# Designing a minibinder against an ABM domain-containing protein

The target is an ABM domain-containing protein from a Chloroflexota bacterium.

Target sequence: MHARVTQFQVDSRDIDLDIAQGVFERLVVPEMRKQMGYEGSYLLRTQDGKGLLVALWESEDAAVSSEHNGFYAEQLGKLLPLLGRNPSERQSYDVTFADHPVPVA

Starting binder sequence: DLEEVQRKLLPRLARYTRDGAASVLAILLFLRSHPNASEERKRAFVSRIVRFMAKKHGRDNPEEDIEFFLSL

The two are predicted to dock like this:
Amino acid sequence: MHARVTQFQVDSRDIDLDIAQGVFERLVVPEMRKQMGYEGSYLLRTQDGKGLLVALWESEDAAVSSEHNGFYAEQLGKLLPLLGRNPSERQSYDVTFADHPVPVA
Amino acid sequence: DLEEVQRKLLPRLARYTRDGAASVLAILLFLRSHPNASEERKRAFVSRIVRFMAKKHGRDNPEEDIEFFLSL
Repeated sequence: MHARVTQFQVDSRDIDLDIAQGVFERLVVPEMRKQMGYEGSYLLRTQDGKGLLVALWESEDAAVSSEHNGFYAEQLGKLLPLLGRNPSERQSYDVTFADHPVPVA
Repeated sequence: DLEEVQRKLLPRLARYTRDGAASVLAILLFLRSHPNASEERKRAFVSRIVRFMAKKHGRDNPEEDIEFFLSL
């Protein structure tokens, strides 16, 4: 499992990020679900407008394919008016460990 | 209801690229989620998004679209 981690900051505080999340949920996630090897996402946010999108892929090859086929650029274009600028950093990680607690009940 | 409003706006979206639908959705989400925002705040947000779309498509007169969205 491979993670693409995108870091961004919006110019306006929480309003622009709320709207960007709404667009992401409605117009980006359905398209991500269609990409070969997509395994899910986590959107992390702070109160001061920082965001971190962790996108999970079956393999590094799946993540690379989604970038080289123009998909990433198209989805980013949907969000750029709200972000005000390109994401500040984008990094790749191998997921080497994950722990998901089993519910006690 | 938001989806119906977006559908009624599709002909206006034909004036923009594929990502014009995202910008229209952003405006509609803002207006719905912040109905009590000041007129100045609403105008600032709508203007920023509409001018971004107009610049991307090389259009000189975004004001018609700005006033349209503010009238919703």

All structures and binding outcomes here are computed predictions, not measurements.

1. The first candidate changes Ala22 to Trp and Leu25 to Lys in binder helix 2. Ala22 rests against target Lys78, and Leu25 against target Val23, Arg26 and Leu27. Predicted binding is far weaker than for the starting design, and the candidate cannot be placed reliably on the target. Trp may be too bulky, or Lys may suit a largely nonpolar patch beside an arginine poorly.

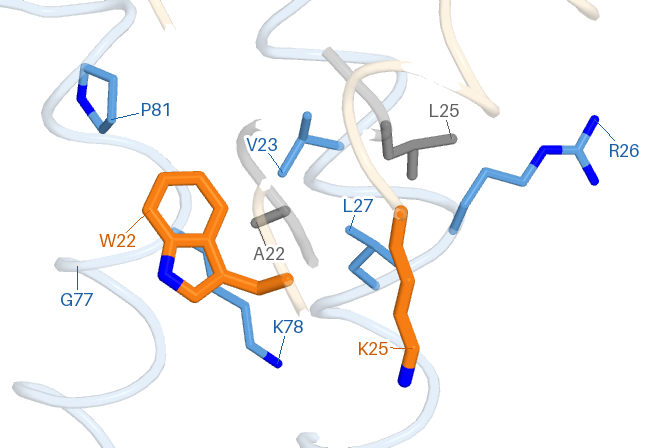
Ala22 to Trp and Leu25 to Lys, with old side chains gray, new ones orange, and target Val23, Arg26, Leu27 and Lys78 blue. The close-ups each come from a single predicted structure, whose polar contacts are dashed; a bond that most other predictions lack is treated as absent in the text.

2. Phe30 to Asn in helix 2 is paired with Ile49 to Val in helix 3. Phe30 touches target Ile15 and Ile19, while Ile49 meets target Pro81 and Leu82. The pair underperforms badly in silico and yields no trustworthy bound structure. Both substitutions remove nonpolar surface from hydrophobic contacts, which probably accounts for the loss.

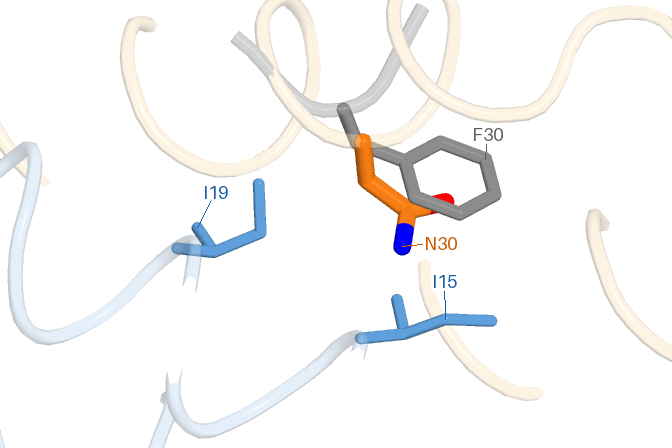
Phe30 to Asn, with target Ile15 and Ile19.

3. Two binder loop residues change, Tyr16 to Glu and Arg18 to Gly. Tyr16 has no lasting target contact, and Arg18 forms a salt bridge with target Glu74. Predicted binding is stronger, making this the best design so far. The new Glu makes no steady contact either, and Gly18 only grazes target Lys78. The contacts do not explain the gain, though glycine may let the loop take a more favorable shape.

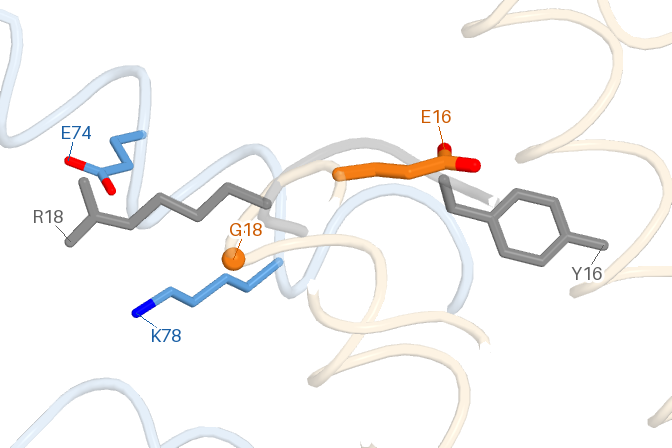
Arg18 to Gly and Tyr16 to Glu, with target Glu74 and Lys78.

4. Helix 3 takes Arg48 to Lys and Phe52 to Arg. Arg48 has a salt bridge to target Asp16, and Phe52 lies against target Leu80 and Pro81. This candidate underperforms the best design so far in silico. Lys48 keeps the bridge, while Arg52 pairs with target Asp11, touches target Pro81 and Gly84, and hydrogen-bonds to that proline's backbone. The polar gains may not repay the lost contacts with target Leu80 and between binder Leu29 and target Ile19.

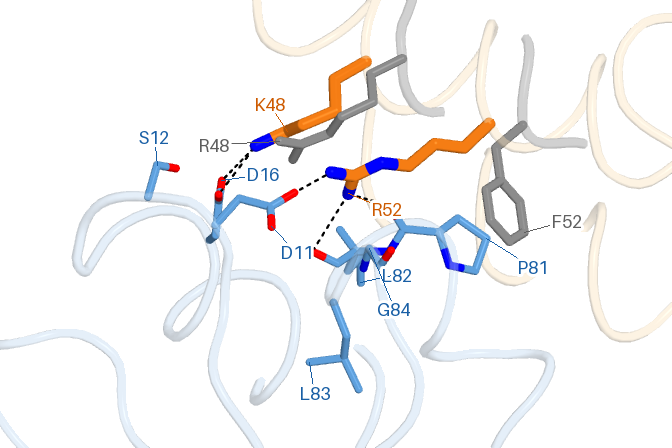
Phe52 to Arg and Arg48 to Lys, with target Asp11, Asp16, Pro81 and Gly84.

5. His34 to Arg alters a loop residue that touches target Ile15, and Asp65 to Glu alters a helix 4 residue with no regular target contact. Predicted binding is about the same, so the pair is not adopted. Arg34 forms a salt bridge with target Asp18, and Glu65 remains unengaged. Binder Phe30 loses its contact with target Ile15, so the gain and the losses may cancel.

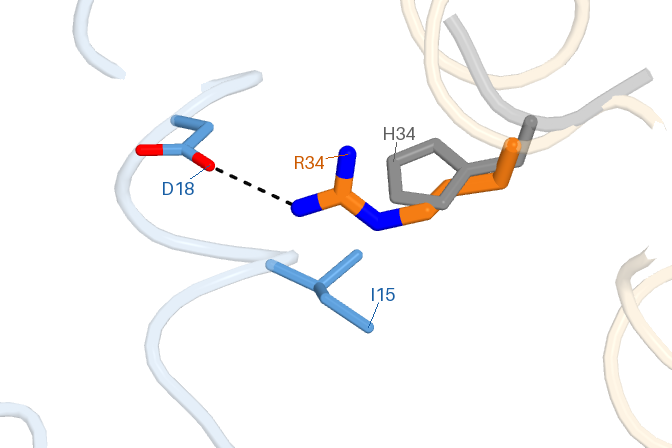
His34 to Arg, with target Ile15 and Asp18.

6. Next come Phe45 to Tyr and Arg48 to Ile in helix 3. Phe45 sits against target Ile19 and Leu82, and Arg48 pairs with target Asp16. The result is much weaker predicted binding, with no dependable placement of the binder. A hydroxyl buried among nonpolar side chains could be costly, as could the loss of the charge that complements the aspartate.

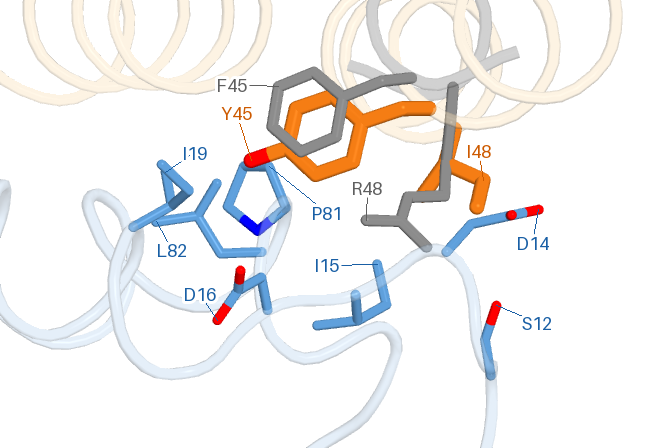
Phe45 to Tyr and Arg48 to Ile, with target Asp16, Ile19, Pro81 and Leu82.

7. Phe30 to Trp and Phe52 to Trp enlarge two binder rings. The first contacts target Ile15 and Ile19, the second target Leu80 and Pro81. In silico the candidate underperforms by a wide margin, and its position on the target is uncertain. Since Trp is still aromatic, size or shape at one or both sites is the likely problem.

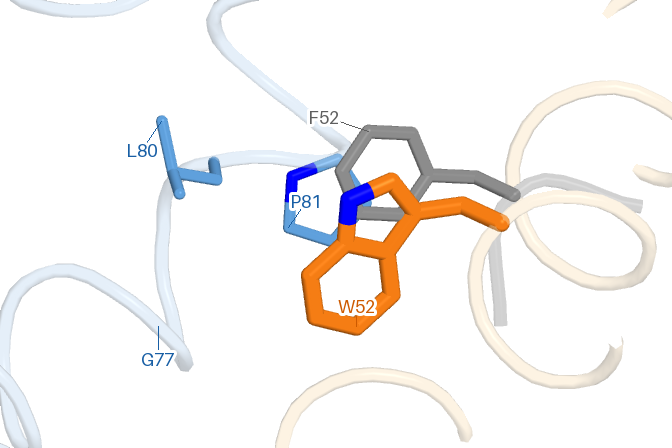
Phe52 to Trp, with target Gly77, Leu80 and Pro81.

8. Asp1 to Ser, at the binder's N-terminus, is combined with Asp65 to Glu in helix 4. Neither aspartate touches the target consistently. The candidate outperforms in silico, and both substitutions are carried forward. Ser1 and Glu65 make no steady target contacts, and binder Phe30 loses touch with target Ile19, so the contacts leave this improvement unexplained.

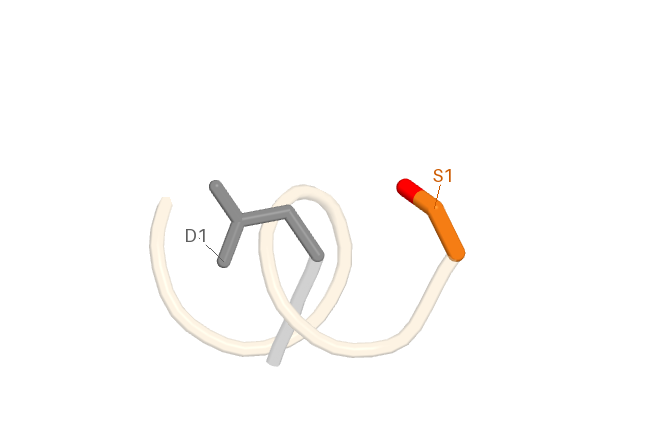
Asp1 to Ser on superposed binders, with no target residue close enough to draw.

9. Glu16 to Tyr and Gly18 to Arg restore the binder's original loop. Glu16 has no stable target partner, and Gly18 just brushes target Lys78. Predicted binding is far weaker. Neither restored residue holds a target contact, so the earlier bridge to target Glu74 does not return. Binder Asp19 settles against target Gly77, and binder Phe30 regains target Ile19. Those added contacts do not explain the loss, which may instead reflect loop conformation.

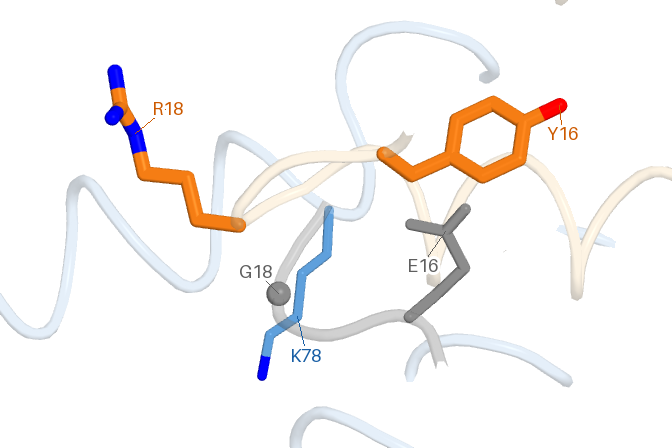
Gly18 to Arg and Glu16 to Tyr, with target Lys78.

10. This candidate carries Ile49 to Lys and Phe52 to Tyr in helix 3. Ile49 contacts target Pro81 and Leu82, and Phe52 contacts target Leu80 and Pro81. It underperforms heavily in silico, and no reliable complex emerges. This nonpolar stretch of the target probably offers little to compensate for burying a charge or a hydroxyl.

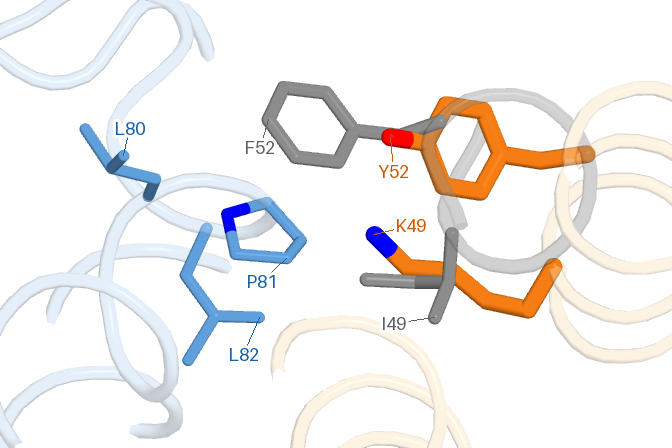
Ile49 to Lys and Phe52 to Tyr, with target Leu80, Pro81 and Leu82.

11. Where the binder's loop enters helix 2, the substitutions are Gly18 to Asp and Asp19 to Asn. Both old residues lightly touch target Lys78, and Asp19 also skims target Gly77. Predicted binding comes out much weaker. Asn19 rests on target Gly77 and binder Phe30 regains target Ile19, but the new Asp lies near target Glu74. Repulsion between these acids is a plausible cause, as is the loss of glycine's backbone freedom.

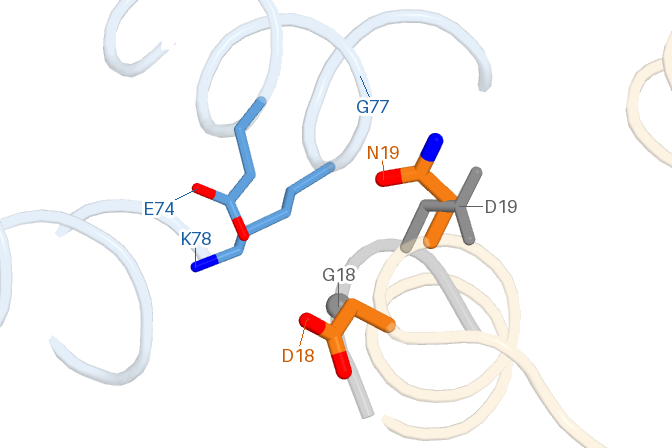
Asp19 to Asn and Gly18 to Asp, with target Glu74, Gly77 and Lys78.

12. Leu29 to Ile in helix 2 accompanies Ile49 to Glu in helix 3. Leu29 fits against target Ile19 and Gly22, and Ile49 against target Pro81 and Leu82. The candidate greatly underperforms in silico, leaving no credible bound arrangement. A charge at position 49 is again a suspect, although Ile, which branches nearer the backbone than Leu, may also fit poorly at position 29.

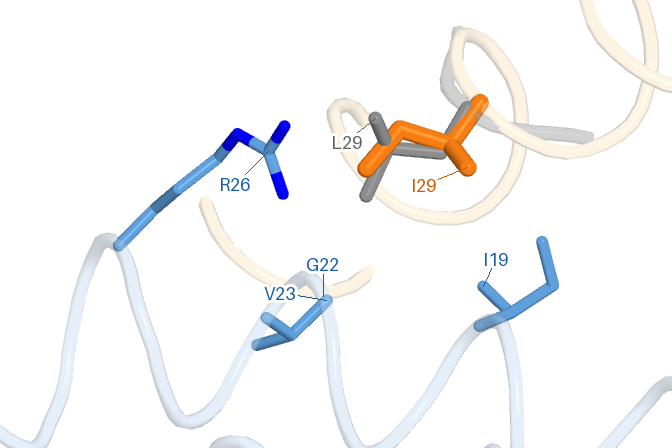
Leu29 to Ile, overlaid on the earlier design's pose, with target Ile19, Gly22, Val23 and Arg26.

13. Helix 3 receives Phe52 to Ile and Lys56 to Ala. Phe52 covers target Leu80 and Pro81, while Lys56 only just reaches target Gly77. Predicted binding is far weaker. Ile52 keeps target Pro81 but not Leu80, Ala56 has no steady contact, and binder Asp19 rests against target Gly77. Ile may cover too little of this patch, though removing the lysine could also contribute.

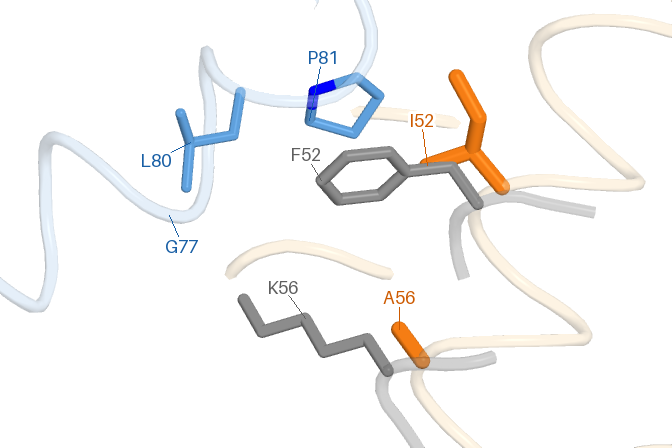
Phe52 to Ile and Lys56 to Ala, with target Gly77, Leu80 and Pro81.

14. His34 to Arg in the loop is now paired with Phe69 to Tyr in helix 4. His34 touches target Ile15, and Phe69 has no persistent target contact. With stronger predicted binding, this becomes the best design so far. Arg34 forms salt bridges with target Asp16 and Asp18, while Tyr69 stays unengaged. Reaching both acids may explain the difference from candidate 5, but the accompanying substitutions differ too, so Arg34 cannot be credited alone.

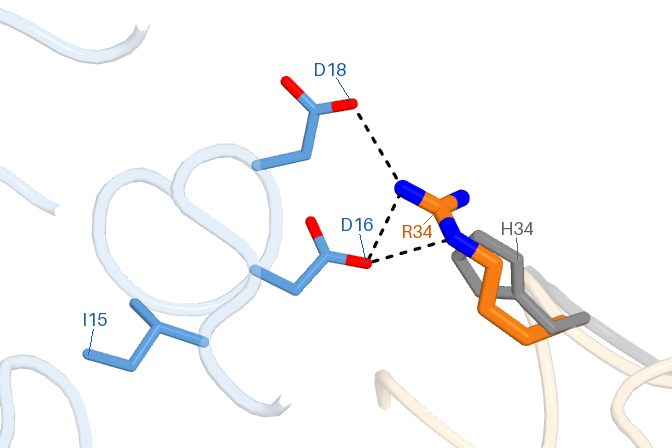
His34 to Arg, with target Ile15, Asp16 and Asp18.

15. Ala26 to Leu and Phe30 to Gln both fall in helix 2. Ala26 touches target Leu82, and Phe30 touches target Ile19 in the best design so far. The candidate underperforms sharply in silico, and its binding geometry is unresolved. Leu may overfill a space suited to a methyl group, and Gln, like Asn earlier, may be too polar for position 30.

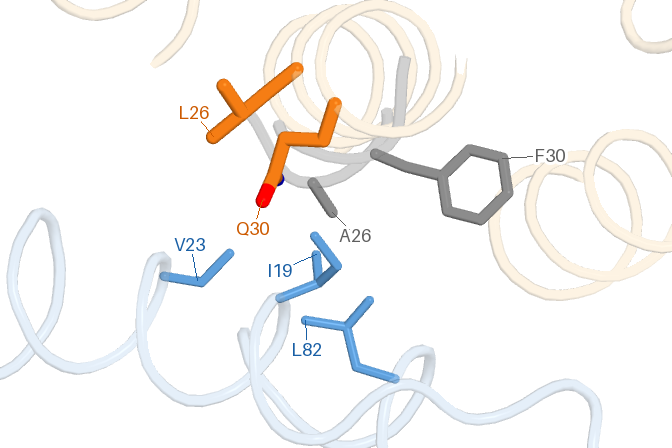
Ala26 to Leu and Phe30 to Gln, overlaid on the earlier design's pose, with target Ile19, Val23 and Leu82.

16. Ser33 to Pro and Arg34 to Met alter the end of helix 2 and the following loop. Ser33 makes glancing contact with target Ile19, and Arg34 bridges target Asp16 and Asp18. Predicted binding is much weaker, and the binder finds no reliable seat. Proline may distort the helix end, and the inability of Met to form salt bridges may also matter.

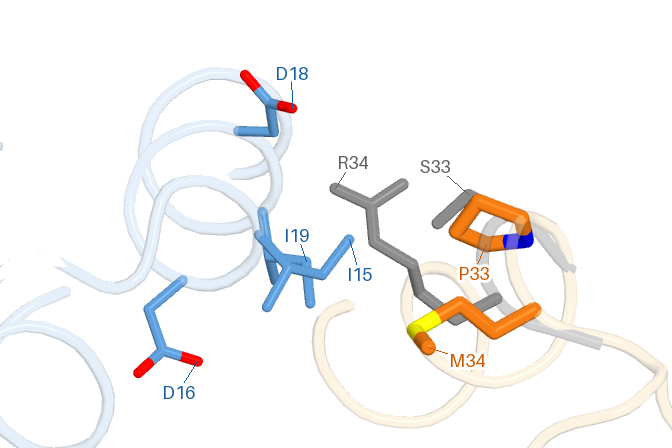
Arg34 to Met and Ser33 to Pro, with target Ile15, Asp16, Asp18 and Ile19.

The best design overall is candidate 14, with a confidently modeled interface and far stronger predicted binding than the start. It carries Asp1 to Ser, Tyr16 to Glu, Arg18 to Gly, His34 to Arg, Asp65 to Glu and Phe69 to Tyr.

Final binder sequence: SLEEVQRKLLPRLARETGDGAASVLAILLFLRSRPNASEERKRAFVSRIVRFMAKKHGRDNPEEEIEFYLSL

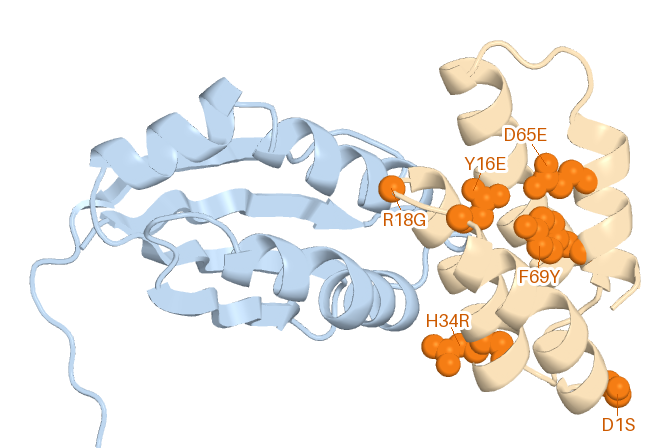
The final complex, with the target pale blue, the binder pale orange and side chains that differ from the start as orange spheres.

The predictions favor keeping the nonpolar face of binder helices 2 and 3. In helix 2, small Ala22 and Ala26 meet target Lys78 and Leu82, respectively. Leu25 covers target Val23, Arg26 and Leu27, while Leu29 and Phe30 share target Ile19. In helix 3, Phe45 spans target Ile19 and Leu82, Ile49 meets target Leu82, and Phe52 covers target Leu80 and Pro81.

Around this face, the predictions favor Arg34 beside target Asp16 and Asp18, and Arg48 against target Ile15 with a hydrogen bond to the backbone of target Pro81. They also favor Glu16 with Gly18 in the binder's loop. They argue against added bulk, polarity or charge within the nonpolar face, smaller side chains at binder positions 49 and 52, an acid near target Glu74, and proline at the end of helix 2. Because every candidate pairs two substitutions, these preferences for individual positions remain inferences.